The target is a UBC core domain-containing protein from Agaricomycetes fungi, and the sequence used here may be just one domain of it.

Target sequence: MTHWNGTIIGPGQTVHENRIYSLRIDCGETYPDDPPTVRFISRVNLPFVNQSNGVVERSKLNVLVNWTRSESIETLLVSIRREMASFNNRKLPQPPEGSTF

The starting binder is a nanobody (VHH): DVQLVESGGGLVQPGGSLRLSCAASGFTSGIGLMSWFRQAPGKEREFIGAINVETGRTYYADSEKGRFTISRDNSKNTLYLQMNSLRPEDTAVYYCAAVLLVIVTKGGPDYYWGQGTLVTVSS

The two are predicted to dock like this:
């Protein structure tokens, strides 16, 4: 089990702009064949993030559904950031900046 | 490795102007925010302001009095701090900082700092 910290700068021209999101990433013994688990520490309202505990739900995020060993923690965080900027997510009401799960 | 190198510091008389530069290199992913801080002798590091690299919008600390202007040259990956009407209390080491669009670490810092450039304002 390997633990990593992630940081995402919210994409520009969205409700996430200028927010700094902290995440915890945990790689199990089968990584990179299986994806890591990812949890937001910073509160964020996204359809693929469990609003009770900040966990990124594997079945709701395409990069996790279609995970291959060529993916990395960095490519995963880039994919999450891209989803934050998607049409459906860019204007979702967000919790107060700096709040945490 | 990401590197931030400040330059342009030096001795300047009260009322004078100075432009600081911060050259950024070694990016593996894009920069999200670039910021200026300063630290006067015996004081805590103080936020001056930042620029969002994606939008070009600038943000200043509430305490900023409007004498300082942040800008960026995308073609040179260089952040600037234009300081006007300088006063002795502006004497400090000025630091550039950057936050990448995404960062992955094992407990290290979430952002990068330059080594600083000294500005001394005295007659």
């Amino acid at each position: 089990m390997t633990h990593w910290n992630g940081t995402i700068i919210g994409p520009g021209q969205t409700v996430h702009e200028n927010r700094i999101y902290s995440l915890r990433i945990d790689c199990g013994e089968t990584y990179p064949d299986d994806p890591p688990t990812v949890r937001f520490i910073s509160r964020v309202n996204l359809p693929f993030v469990n609003q009770s505990n900040g966990v990124v739900e594997r079945s709701k995020l395409n990069v996790l559904v279609n995970w291959t060993r060529s993916e990395s923690i960095e490519t995963l965080l880039v994919s999450i950031r891209r989803e934050m900027a998607s049409f459906n997510n860019r204007k979702l009401p967000q919790p107060p900046e700096g709040s945490t799960f | 490795d990401v590197q931030l190198v400040e330059s342009g510091g030096g001795l300047v008389q009260p009322g004078g102007s100075l432009r600081l530069s911060c050259a950024a290199s070694g990016f593996t992913s894009g920069i999200g925010l670039m910021s200026w801080f300063r630290q006067a002798p015996g004081k805590e590091r103080e936020f001056i302001g930042a620029i969002n690299v994606e939008t070009g919008r600038t943000y200043y600390a509430d305490s900023e009095k409007g004498r300082f202007t942040i800008s960026r040259d995308n073609s040179k990956n260089t952040l600037y701090l234009q300081m006007n009407s300088l006063r002795p209390e502006d004497t400090a080491v000025y630091y550039c900082a950057a936050v990448l669009l995404v960062i992955v670490t094992k407990g290290g810092p979430d952002y990068y700092w330059g080594q600083g450039t000294l500005v001394t304002v005295s007659s």

Numbering is sequential along each chain and follows no antibody scheme. The site on the target spans strand residues T2 to I9 and I20, loop residues G10 to Q13, E17 and N18, and a helical face made of I73, E74, L77, V78 and R81. The binder's CDR3 runs alongside the strand and reaches the helix, while its CDR2 meets the loop.

Each variant is compared with the template, meaning the best design so far. All structures and binding effects described here are computed, and experiments would be needed to confirm them.

## Position 99

What happens when V99G removes a side chain from CDR3?

Predicted affinity decreases, and the starting design remains the template. The binder's V99 rests against target I9, whereas the glycine variant cannot be placed reliably. Lost hydrophobic contact and a more flexible backbone are both plausible causes.

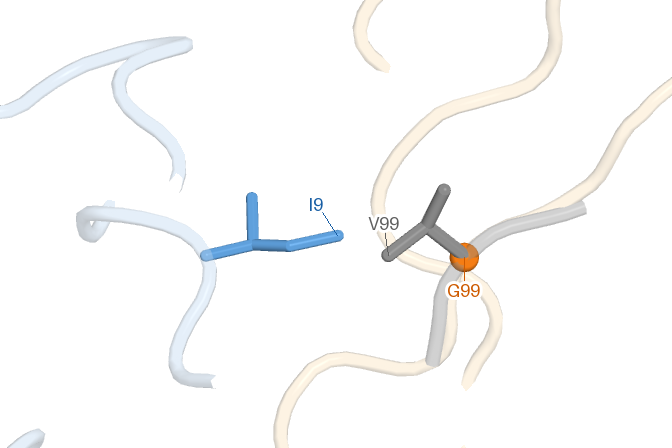
V99G is shown near target I9, with the old side chain in gray, the new residue in orange and the target in blue. The close-ups each come from a single predicted structure, whose polar contacts are dashed; the description keeps to bonds found in a majority of the models.

## Positions 54 and 106

How does the binder fare with two tryptophans, E54W in CDR2 and K106W in CDR3?

The pair is predicted to destabilize the complex greatly and is set aside. In the template, E54 forms a hydrogen bond to the backbone of target G12 and a salt bridge with target R81, while K106 lies against target W4. The variant has no dependable binding geometry. Tryptophan cannot make that salt bridge and may crowd either site, but neither substitution can be blamed individually.

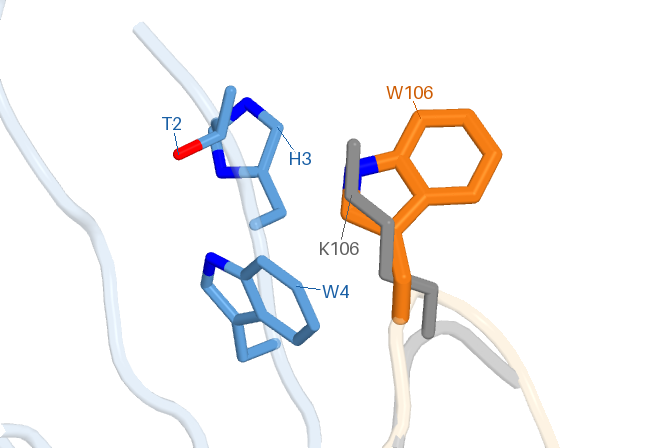
K106W is shown with target T2, H3 and W4.

## Position 110

What does D110T, which removes a negative charge from CDR3, do?

Predicted affinity increases, and D110T enters the template. The aspartate makes a hydrogen bond to target T7, which the threonine only grazes, so the contacts do not explain the gain. Perhaps stripping water from a charged group here costs more than the bond repays.

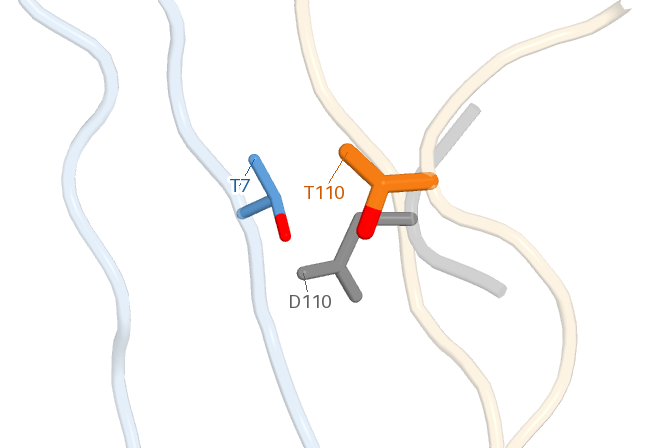
D110T appears beside target T7.

## Position 105

Does the longer polar side chain of T105Q in CDR3 make a difference?

Predicted affinity is essentially unchanged, so the template keeps threonine. Both residues form a backbone hydrogen bond with the backbone of target N5, which may explain the tolerance. The binder's I103 also gains contact with target T7, with no evident benefit.

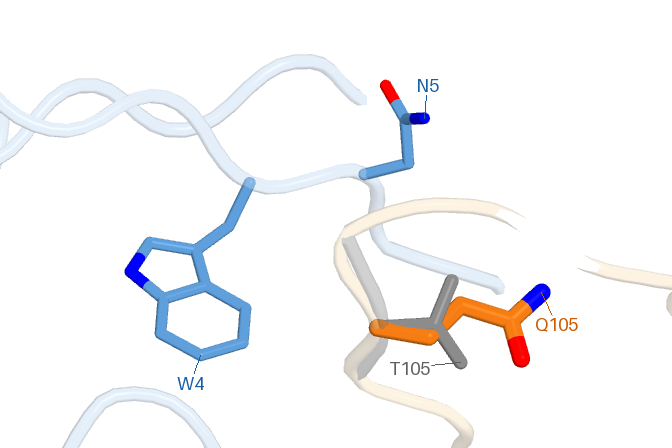
T105Q is shown with target W4 and N5.

## Position 55

What follows when T55E adds an acidic residue to CDR2?

The predicted effect is strongly negative, and T55 stays. This threonine fits against target G12 and E17 and hydrogen-bonds to the latter. With glutamate, the binder's placement becomes uncertain. A longer side chain probably fits poorly against this loop, and repulsion from target E17 could add to the cost.

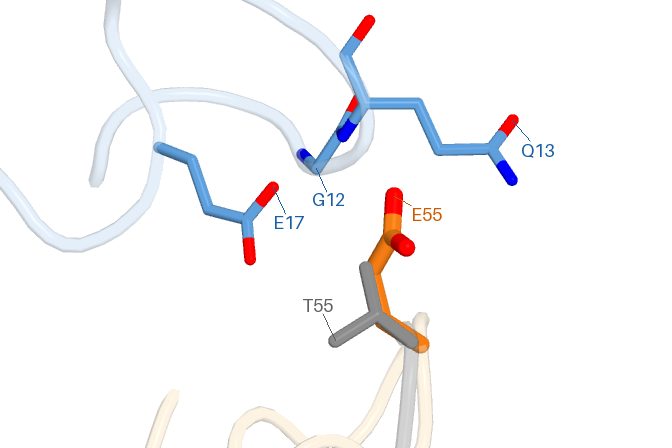
T55E is shown among target G12, Q13 and E17.

## Position 32

How does G32I, which gives a CDR1 glycine a branched side chain, affect binding?

It is predicted to destabilize the complex and is not kept. Isoleucine settles against target I9, which glycine hardly reaches, and binder T28 gains a hydrogen bond to target E74. However, binder T55 loses its contact with target G12 and its hydrogen bond to target E17, and binder Y59 no longer rests on target N18. The added bulk may shift the binder at CDR2's expense.

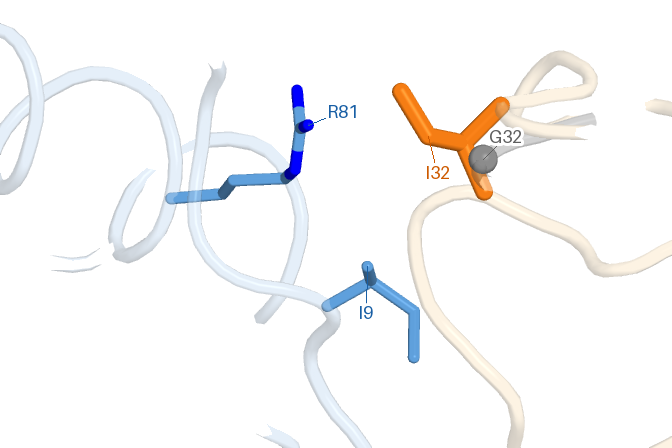
G32I is drawn with target I9 and R81.

## Position 101

What if L101F puts an aromatic ring into CDR3?

Predicted affinity decreases, so leucine remains. Phenylalanine preserves both the backbone hydrogen bond with target I9 and the contact with target R81. The losses are at binder T55, which gives up its fit against target G12 and its hydrogen bond to target E17. This suggests that the substitution disturbs the seating of CDR2.

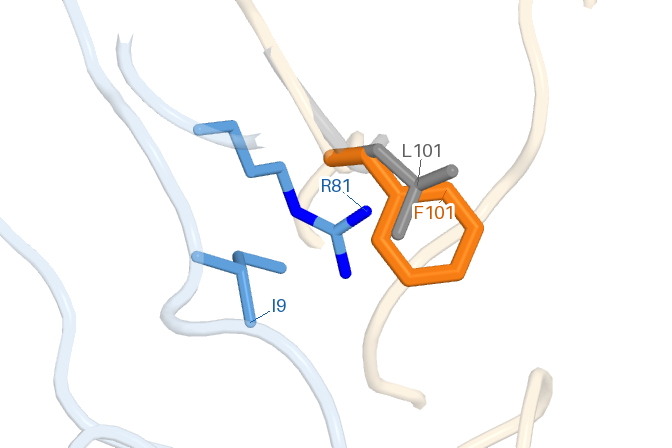
L101F appears with target I9 and R81.

## Positions 52 and 102

What comes of combining N52H in CDR2 with V102L in CDR3?

The predicted effect is negative, leaving the template as it is. Binder N52 normally hydrogen-bonds to target N18, and binder V102 nestles against L77 and V78 of the target helix. No reliable arrangement emerges for the variant. Both replacements are larger and might overfill their spaces, but their effects cannot be separated.

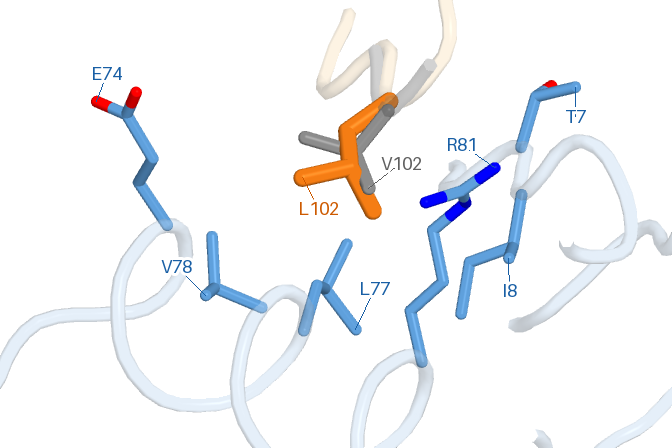
V102L is shown with target T7, I8, E74, L77, V78 and R81.

## Position 55 again

How does a positive charge in CDR2, through T55K, compare with threonine?

Predicted affinity decreases sharply, and threonine is retained. Lysine might in principle pair with target E17, yet the model finds no convincing placement to replace threonine's contacts with target G12 and E17. Since both charges fare badly, side-chain length and hydrogen-bond geometry probably matter more here than the sign of the charge.

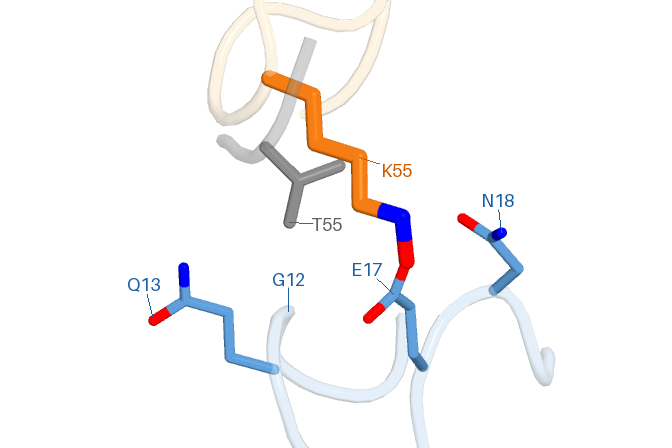
T55K is shown near target G12, Q13, E17 and N18.

## Positions 57 and 99

What is the effect of R57I in CDR2 together with V99T in CDR3?

Together they are predicted to destabilize the complex, and neither is carried forward. The template's R57 forms a salt bridge with target E17, and its V99 touches target I9. How the variant sits is unclear. Isoleucine removes the charge and threonine brings a hydroxyl to a hydrophobic contact, so either could contribute.

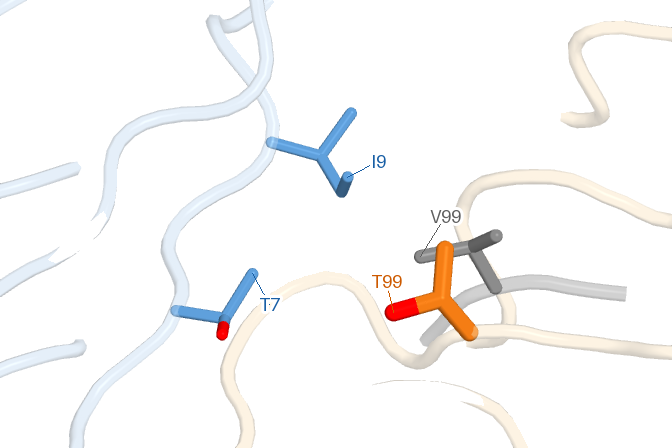
V99T is drawn beside target T7 and I9.

## Position 100

Does shortening a CDR3 side chain with L100V matter?

The predicted effect is neutral, and the template keeps leucine. Both residues only brush target I9, so this conservative exchange appears to have little interface to alter.

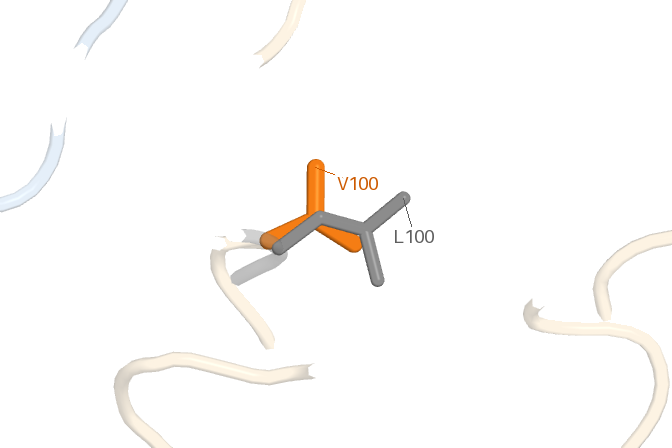
L100V is shown with no target residue close enough to be drawn.

## Positions 59 and 101

What happens with Y59A in CDR2 and L101Y in CDR3?

Predicted affinity decreases, and the pair is dropped. Binder Y59 leans on target N18 and hydrogen-bonds to it, whereas alanine makes no lasting contact. The new Y101 keeps the backbone bond to target I9 and the contact with target R81, and binder S29 gains a hydrogen bond to target E74. Losing Y59 is a plausible cause, but L101F is also unfavorable, so the new ring may share the blame.

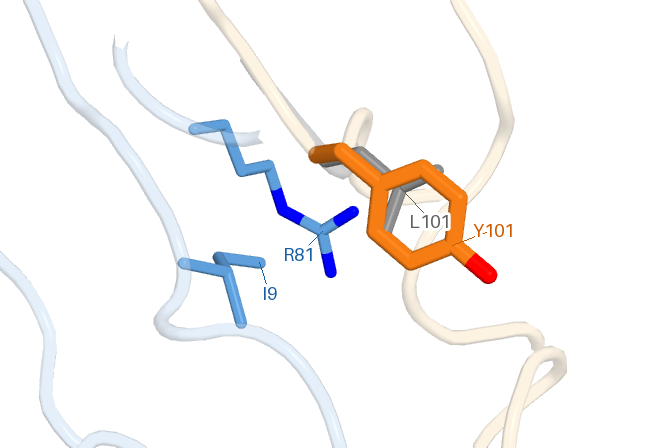
L101Y is shown with target I9 and R81.

## Position 57

How does CDR2 respond to R57Y?

This substitution is predicted to destabilize the complex, so arginine stays. Tyrosine cannot reproduce the salt bridge with target E17, and the variant's position on the target is poorly defined. Both variants lacking R57 fall behind, consistent with a useful charge pair here.

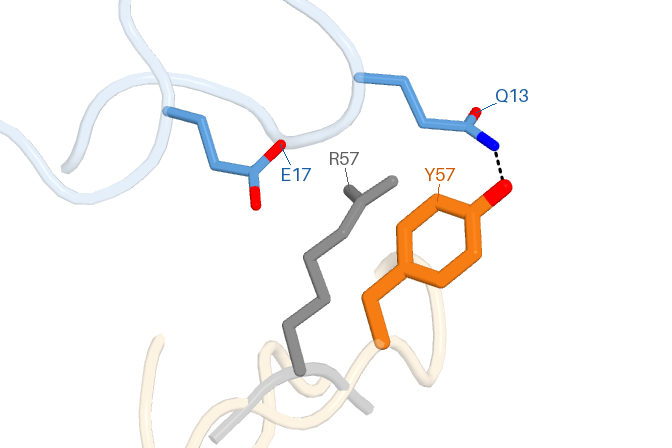
R57Y appears near target Q13 and E17.

## Position 103

What does I103R, a switch from hydrophobic to charged in CDR3, bring?

Predicted affinity increases greatly, and I103R joins D110T in the template. The backbone hydrogen bond with target T7 persists, and binder V99 gains contact with target I20. Arginine shows no new side-chain partner, so the contacts explain little of so large a gain. It may suit a partly exposed position or help CDR3 settle differently.

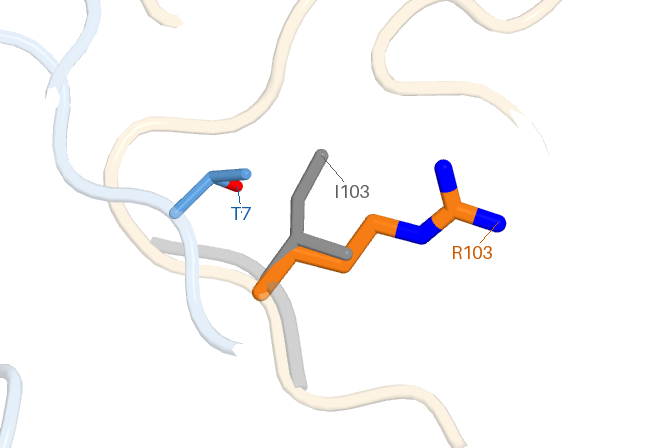
I103R is shown beside target T7.

## Position 52

What if N52L replaces a CDR2 amide with a hydrocarbon of similar size?

The predicted effect is strongly negative, and asparagine remains. Leucine lies against target E17 instead of hydrogen-bonding to target N18. Binder Y59 also loses its hydrogen bond to that asparagine, and binder L33 loses contact with target I9. N52 thus seems to organize a polar network that leucine cannot support.

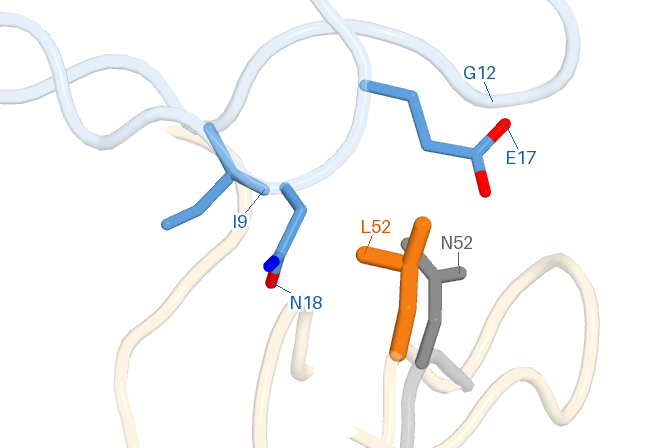
N52L is drawn with target I9, G12, E17 and N18.

## Position 101 again

How does an acidic residue in CDR3, introduced by L101E, perform?

Predicted affinity stays about level, so the template retains leucine. Glutamate keeps the backbone bond with target I9 and the contact with target R81, and adds a salt bridge to that arginine. The cost of shedding water from the charges may cancel their attraction.

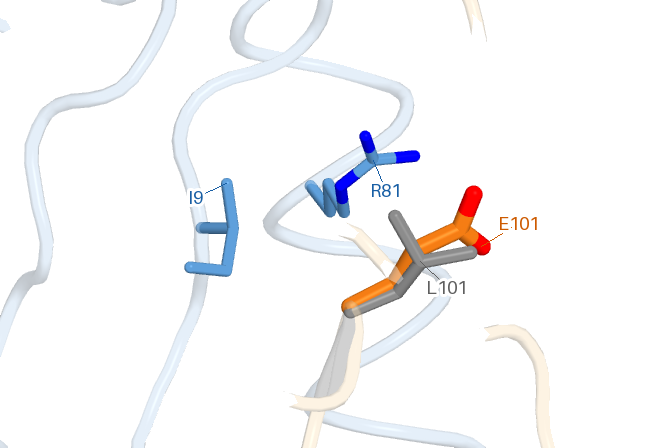
L101E is shown next to target I9 and R81.

## Positions 105 and 111

What results from pairing T105Q with Y111H in CDR3?

The pair is predicted to stabilize the complex, and both enter the template. Q105 preserves the backbone bond with target N5. Binder Y111 only skims target I20, and histidine has no consistent target contact, while binder V104 gains contact with target L77. T105Q alone is neutral in an earlier template, which hints at a role for Y111H or the combination, perhaps through loop shape, but no variant isolates Y111H.

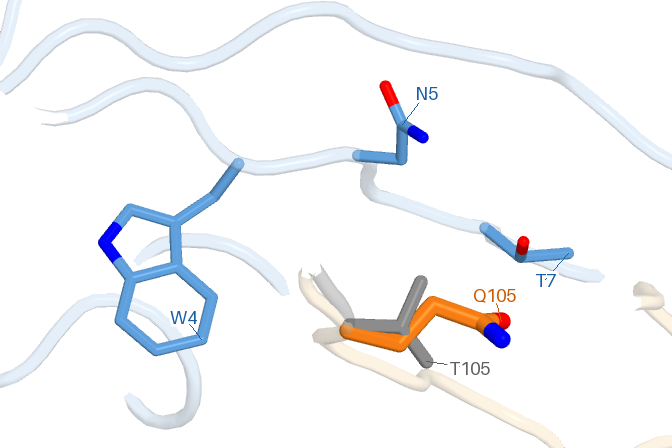
T105Q is shown with target W4, N5 and T7.

## Positions 101 and 103

How do L101A and R103Q act together in CDR3?

Predicted affinity decreases, and neither is kept. The backbone bonds to target I9 and T7 survive, but alanine no longer reaches target R81, and binder V99 loses contact with target I20. That contact first appears with R103, so its loss may reflect the arginine's removal, though the two substitutions cannot be weighed separately.

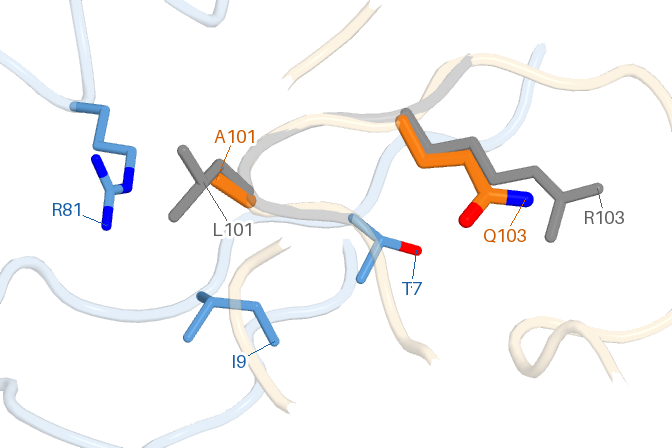
L101A and R103Q are drawn with target T7, I9 and R81.

## The resulting design

Which variant ranks highest overall?

It is the one carrying I103R, T105Q, D110T and Y111H, all in CDR3. Its predicted affinity is far higher than that of the starting design, and its interface is modelled with confidence.

Final sequence: DVQLVESGGGLVQPGGSLRLSCAASGFTSGIGLMSWFRQAPGKEREFIGAINVETGRTYYADSEKGRFTISRDNSKNTLYLQMNSLRPEDTAVYYCAAVLLVRVQKGGPTHYWGQGTLVTVSS

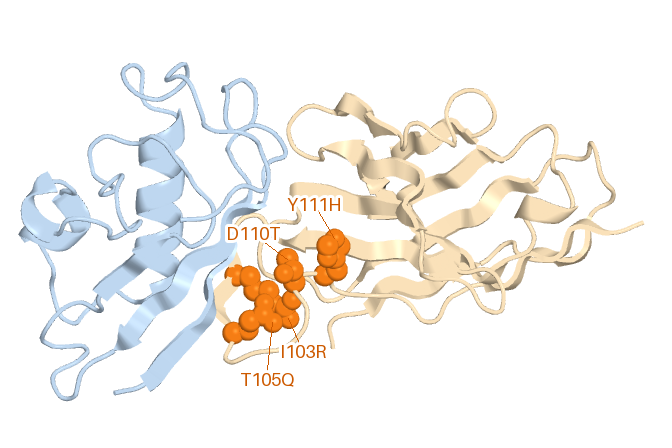
The whole final complex shows the target in pale blue and the binder in pale orange, with orange spheres for the side chains that differ from the start.

## The target's preferences

What does this target want from a binder?

The predictions favor a CDR3 that pairs with the target strand, with the backbones of binder positions 101, 103 and 105 bonded to target I9, T7 and N5. Hydrophobic side chains flank this pairing: binder L33 and V99 cover target I9 and I20, binder V102 meets target L77, V78 and R81, and binder V104 meets target W4, I73 and L77. At binder position 101, leucine and glutamate serve about equally, while phenylalanine is disfavored. Arginine is strongly preferred to isoleucine at 103, threonine is preferred to aspartate at 110, and 105 accepts threonine or glutamine.

In CDR2, the predictions favor closely fitted polar groups. Binder N52 and Y59 hydrogen-bond to target N18, a compact T55 fits against target G12 and E17, and binder R57 and E54 pair with target E17 and R81, respectively.

The models argue against long charged residues at binder position 55, leucine at 52, loss of the positive charge at 57, glycine at 99, isoleucine at 32, and tryptophans at 54 and 106 together. An added contact does not by itself raise predicted affinity, and the favored designs keep both the CDR2 network and the CDR3 strand pairing intact.